# Shaping a helical minibinder against an antibiotic biosynthesis monooxygenase

The target is an antibiotic biosynthesis monooxygenase from Actinomycetes, and the sequence used here may represent a single domain.

Target sequence: MPYVHVAHTPGQSLADYRAVAAEAVGDDPPQGLLVSIAGDADGALHTVDVWDSQASADRFAAERLFPAFQKTGRGPGAEATYVVFETDQVSLDGGAR

The starting minibinder has 63 residues: SEKNRRDALIIKLRLAEYQAKSGIKDAEEAIAKGEDPEYNRERKKELQKELRETQKKLREARA

Here is the predicted structure of the unmutated complex.
């Protein structure tokens, strides 16, 4: 079942996101990632990631993302907040095409 | 929902667990090199306590 991860990270920006992504992803897209959105708003980094399963998201976090946070020093602080849920209601382009 | 709040907490705790384990490894390497061993032994003990607390919270959240 698709797994949605929404994060809000005050004090971070797209520059921090890009540095971590260069380390964690580079030219090797994570298995199971369906949608990835990142943007700046009001002094916080906002991300939405949709995975084909929670297992795929958890694997990427443990094997690639957390090590990248450590290496870059640009991981989220204690003020970061998360909303996570599973859903089968994932549409791009309203499903019309 | 209660499930969503629990799962968000687990995400924070998993990152904290990784950071504590990494810090312990760094302190052990410094002790092995003879770099500030009293300081690094104390830092290691502090991080081990943090790791145990984090792992306890993870078990409670997953129960």

The site combines a helical face of the target, bearing Phe66, Pro67, Phe69 and Gln70, with a loop containing Pro76, Ala78 and Ala80, and strands carrying His5, Tyr82, Val84 and Phe85. The binder lays its first helix across this surface.

All structures and binding outcomes here are computed predictions, with no experimental measurements behind them. Each design is built from and compared with the current lead, the best sequence so far, and its substitutions are carried forward only if it takes that place.

## The helical face and the strand edge

The first design, Tyr18Met, replaces a binder ring that rests against target Phe66, Pro67 and Gln70. The variant seems, in the prediction, to bind less strongly than the starting sequence. It cannot be placed reliably on the target, but a flexible chain may cover this patch less well than a flat ring.

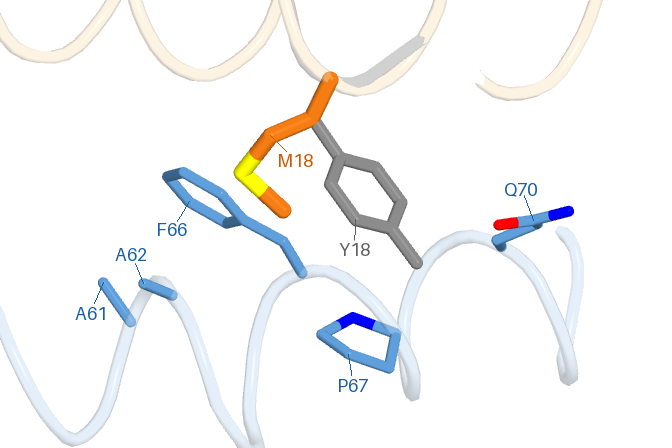
Tyr18Met overlaid on the earlier pose, with the old side chain gray, the new one orange, and target residues including Phe66, Pro67 and Gln70 blue. Throughout, dashed lines are the polar contacts of just the one model drawn; the text goes by what most predictions agree on, which may be fewer bonds.

Asn4Trp enlarges a binder residue that only grazes target Val84 and Phe85. Under this substitution, predicted affinity falls. No dependable arrangement emerges, and the indole may be too bulky for the strand edge.

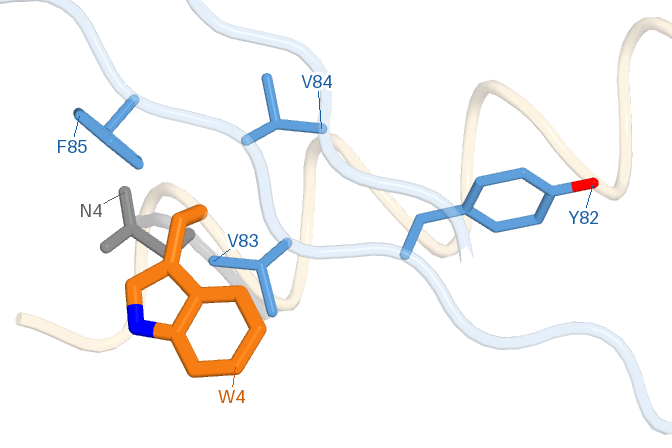
Asn4Trp beside target Tyr82, Val83, Val84 and Phe85.

Ile11Met/Tyr18Val alters both the binder isoleucine lying against target Tyr82 and Val84 and the tyrosine on the helical face. Set against the current lead, the variant is predicted to bind more weakly. Its placement is uncertain, and although losing the ring could matter, the two effects cannot be separated.

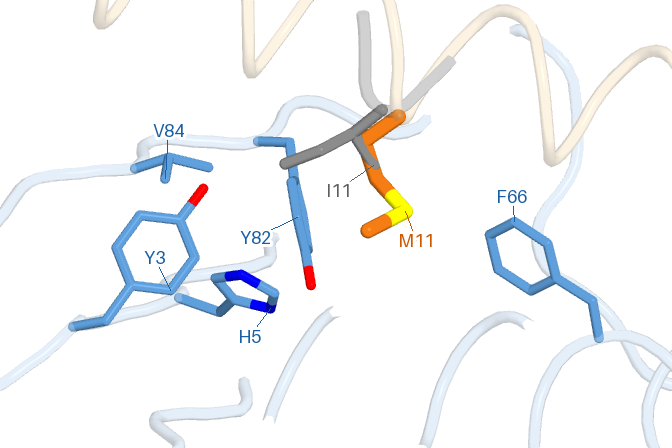
Ile11Met among target His5, Phe66, Tyr82 and Val84.

Arg14Glu/Tyr18Leu exchanges the same tyrosine along with binder Arg14, which touches target Phe66 and forms a salt bridge and a backbone hydrogen bond with target Asp58. Should the pair be adopted, the target is expected to be held more weakly. The new contacts are unresolved; repulsion from Asp58 and removal of the ring are both plausible causes.

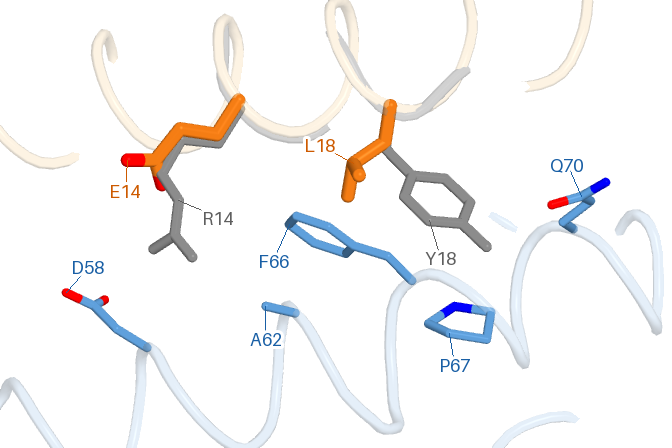
Arg14Glu/Tyr18Leu overlaid on the earlier pose, near target Asp58, Phe66, Pro67 and Gln70.

Tyr18Phe removes just the hydroxyl from the binder ring that meets target Phe66, Pro67 and Gln70. In brief, it seems to help predicted binding, and this design becomes the current lead. Phe18 retains Phe66 and Pro67, while its contact with Gln70 and the hydrogen bond from binder Ser22 to Gln70 both lapse. A wholly nonpolar ring probably suits this hydrophobic patch better.

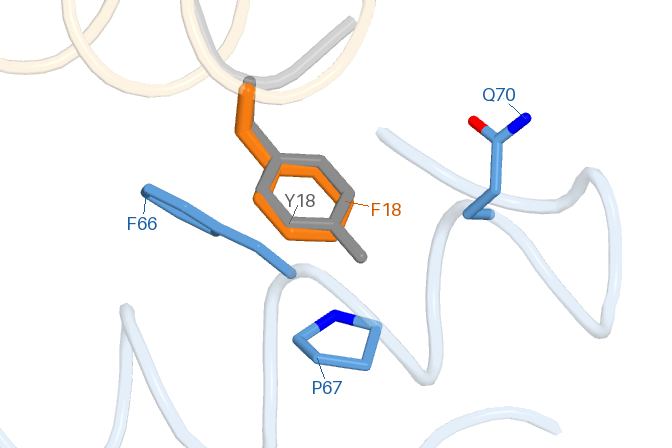
Tyr18Phe against target Phe66, Pro67 and Gln70.

## The middle of the binding helix

Ile11Lys puts a charge at a binder position that now contacts target Tyr82 alone. In predicted binding, the advantage goes to the current lead by a wide margin. The complex is poorly defined, but burying an amine beside an aromatic surface is likely to be costly.

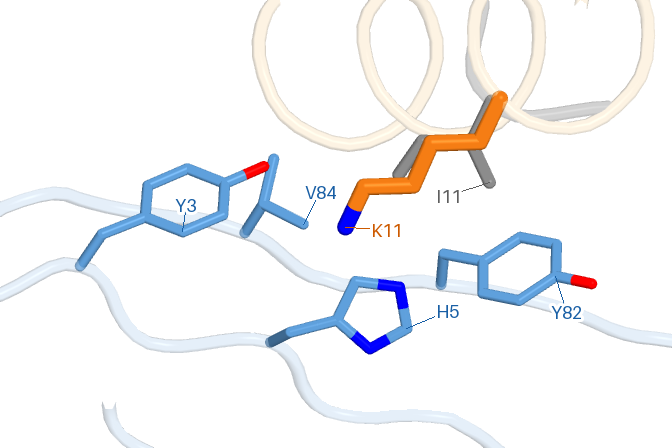
Ile11Lys overlaid on the earlier pose, near target Tyr3, His5, Tyr82 and Val84.

Phe18His changes the binder ring covering target Phe66 and Pro67. It seems from the calculation that this variant binds far less strongly than the current lead. No reliable geometry is available, though the smaller, more polar imidazole presumably matches the patch poorly.

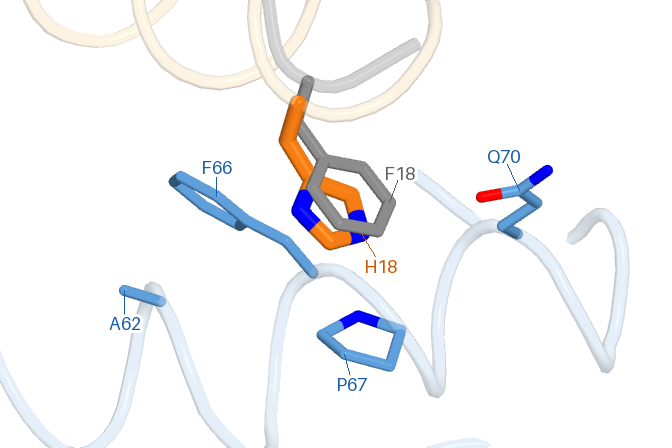
Phe18His beside target Ala62, Phe66, Pro67 and Gln70.

Arg14Gly removes the binder side chain that pairs with target Asp58 and leans on Phe66. With this substitution, computed affinity drops sharply. The binder finds no convincing position. The lost contacts may contribute, but glycine also tends to destabilize helices, so the result does not establish a need for arginine.

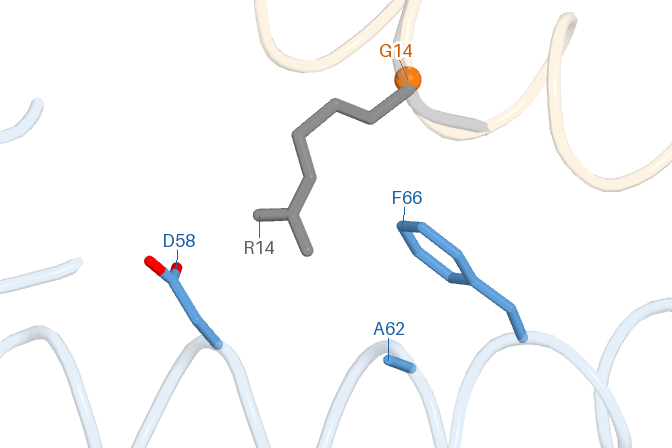
Arg14Gly near target Asp58, Ala62 and Phe66.

Asp7Ile makes the binder residue adjoining target Val84 hydrophobic. Compared with the current lead, the variant is predicted to bind much more weakly. Its orientation is unresolved, and the earlier contacts do not explain the loss, since isoleucine would ordinarily suit a neighboring valine.

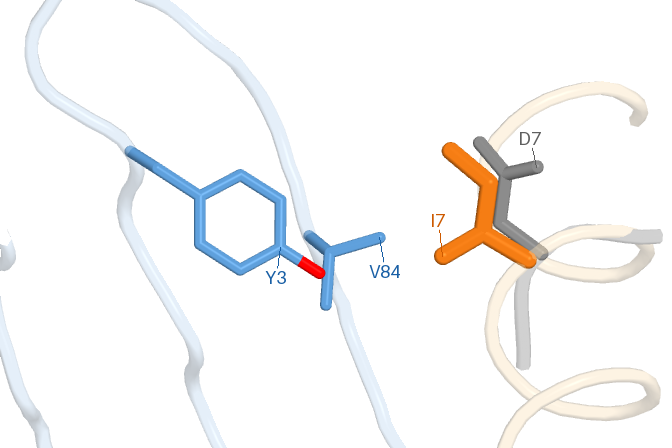
Asp7Ile overlaid on the earlier pose, beside target Tyr3 and Val84.

Leu15Ile rearranges the binder side chain nestled among target Phe66, Phe69 and Pro76. Were it adopted, the modelled hold on the target would be far weaker. No trustworthy contacts can be assigned. Because the two residues are isomers, shape is the likely cause, with branching next to the backbone perhaps fitting poorly.

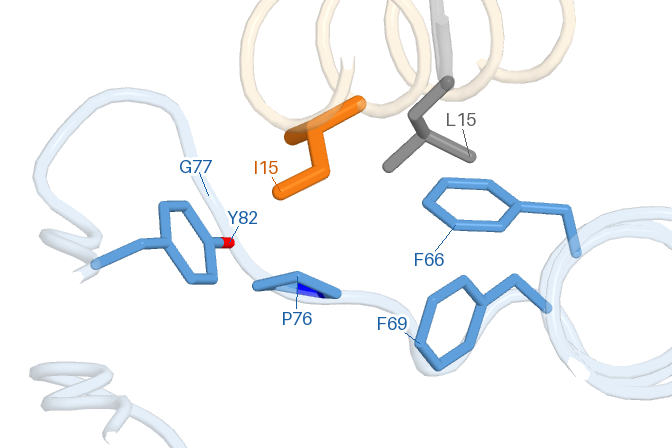
Leu15Ile among target Phe66, Phe69, Pro76 and Tyr82.

## The margins of the site

Asn4Val replaces a binder amide that, in the current lead, hydrogen-bonds to the backbone of target Tyr82 and Val84 and touches Val83. In short, it appears to hurt predicted binding severely. The variant has no settled placement, possibly because a valine side chain cannot form those bonds.

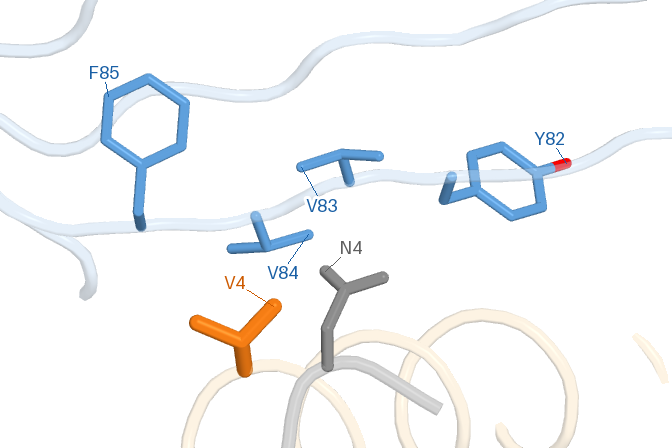
Asn4Val alongside target Tyr82, Val83, Val84 and Phe85.

Gln19Val alters a binder residue that only brushes target Gln70. On predicted binding, the current lead has the advantage. The new interface is uncertain, and so marginal a contact explains little, although valine's low helix propensity may play a part.

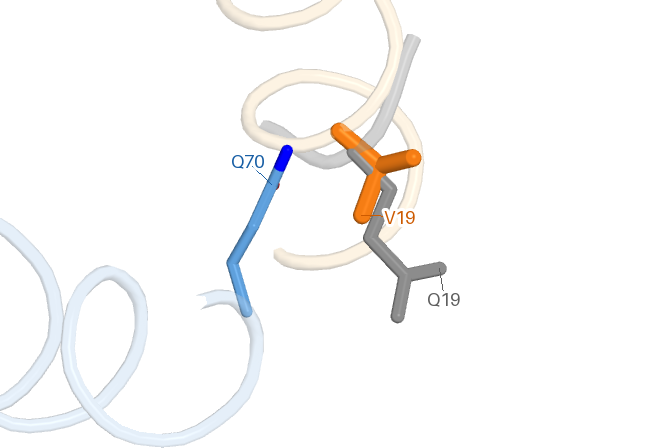
Gln19Val near target Gln70.

## The aromatic surface from Phe66 to Tyr82

Ile11Pro/Phe18Tyr changes the binder isoleucine beside target Tyr82 and restores the hydroxyl to the ring over target Phe66 and Pro67. The variant appears, as modelled, to bind far less strongly than the current lead. Its contacts cannot be established. Tyrosine is already the less favored ring, and proline probably distorts the helix, though its effect is not isolated.

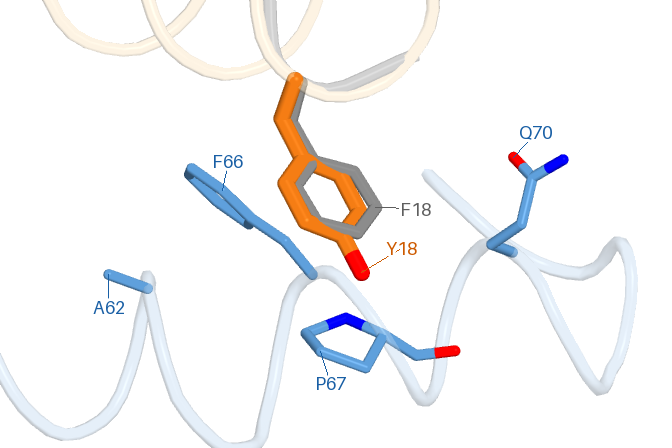
Phe18Tyr overlaid on the earlier pose, near target Phe66, Pro67 and Gln70.

Leu15Phe introduces a ring where the binder meets target Phe66, Phe69 and Pro76. Under this substitution, predicted affinity rises, making the design the current lead. Phe15 engages both target phenylalanines but not Pro76, while binder Phe18 regains contact with target Gln70 and binder Ser22 again hydrogen-bonds to it. Aromatic packing, or a small resettling of the helix, may account for the gain.

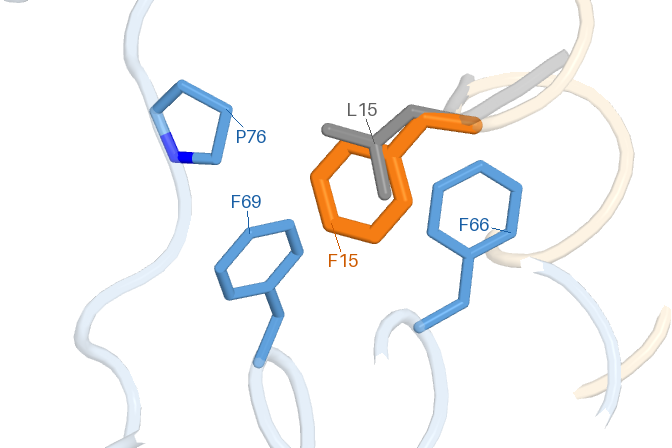
Leu15Phe among target Phe66, Phe69 and Pro76.

Phe18His/Ser22Ala changes the binder ring spanning target Phe66, Pro67 and Gln70, together with the serine bonded to Gln70. Relative to the current lead, the variant is computed to bind much more weakly. No clear binding mode emerges. Histidine alone produces a large loss in the earlier background, so this says little about the serine.

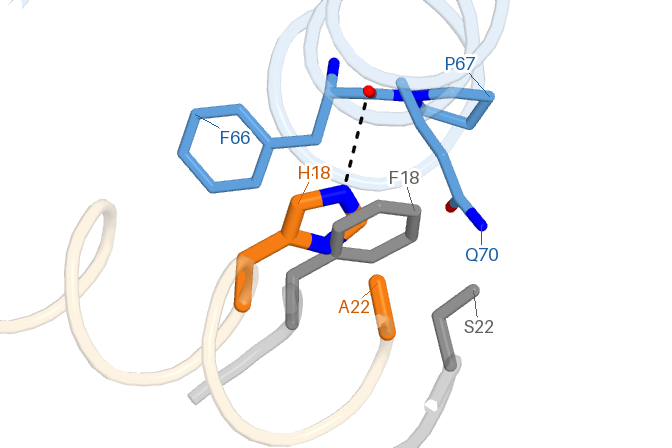
Phe18His/Ser22Ala beside target Phe66, Pro67 and Gln70.

Ile11Tyr places a phenol at the binder position touching target Tyr82. Should it be adopted, the target is expected to be held more tightly, and the design accordingly becomes the current lead. Tyr11 keeps Tyr82 and also reaches target His5 and Phe66, although binder Asp7 loses contact with target Val84. The longer, rigid side chain appears to bridge the strands and the helical face.

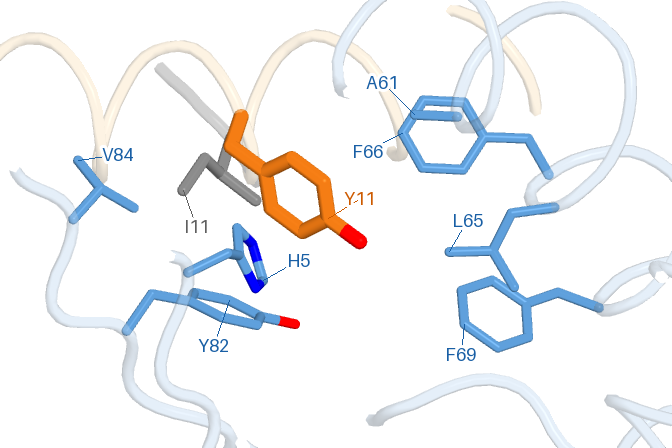
Ile11Tyr among target His5, Phe66, Tyr82 and Val84.

Arg14Ser/Phe15Leu shortens the binder arginine that bonds to target Asp58 and touches Phe66, and restores leucine where binder Phe15 now meets target Phe66, Phe69 and Pro76. Taken together, the pair seems to help predicted binding, and both are carried forward. Leu15 keeps the same partners, Ser14 only skims Phe66, and binder Gln19 gains a hydrogen bond to the backbone of target Pro76. The salt bridge is apparently dispensable here. Smaller neighbors may let the helix settle around Tyr11, but neither substitution can be credited alone.

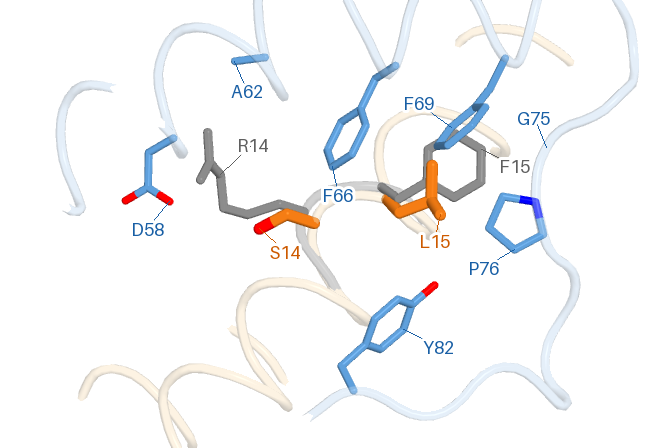
Arg14Ser/Phe15Leu near target Asp58, Phe66, Phe69 and Pro76.

## The assembled interface

The best design overall carries Ile11Tyr/Arg14Ser/Tyr18Phe. It is predicted to bind far better than the starting sequence, and its interface is modelled with confidence.

Final sequence: SEKNRRDALIYKLSLAEFQAKSGIKDAEEAIAKGEDPEYNRERKKELQKELRETQKKLREARA

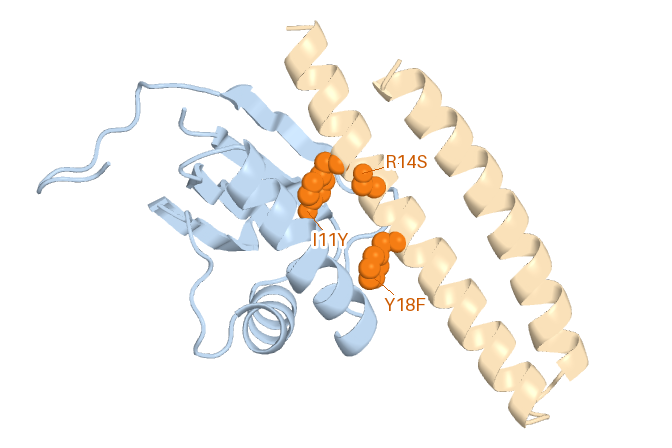
The whole final complex, with the target pale blue, the binder pale orange, and side chains that differ from the start as orange spheres.

The predictions favor a helix that presents a largely hydrophobic ridge at binder positions 11, 15 and 18. Position 11 does best with tyrosine, spanning target His5, Phe66 and Tyr82. Position 15 accepts leucine or phenylalanine against target Phe66 and Phe69, with the preference possibly depending on its neighbors. Position 18 favors phenylalanine over target Phe66 and Pro67.

Around this ridge, binder Ala8 and Lys12 lie against target Tyr82, and Lys12 hydrogen-bonds to the backbone of target Ala78 and Ala80, although neither binder position is varied. Binder Asn4, Asp7 and Gln19 each fare better than the hydrophobic replacements tried, and serine serves at position 14 alongside Tyr11 and Leu15.

The predictions disfavor lysine at position 11, histidine or methionine at 18, isoleucine at 15, and helix-weakening residues such as glycine at 14 and, probably, proline at 11.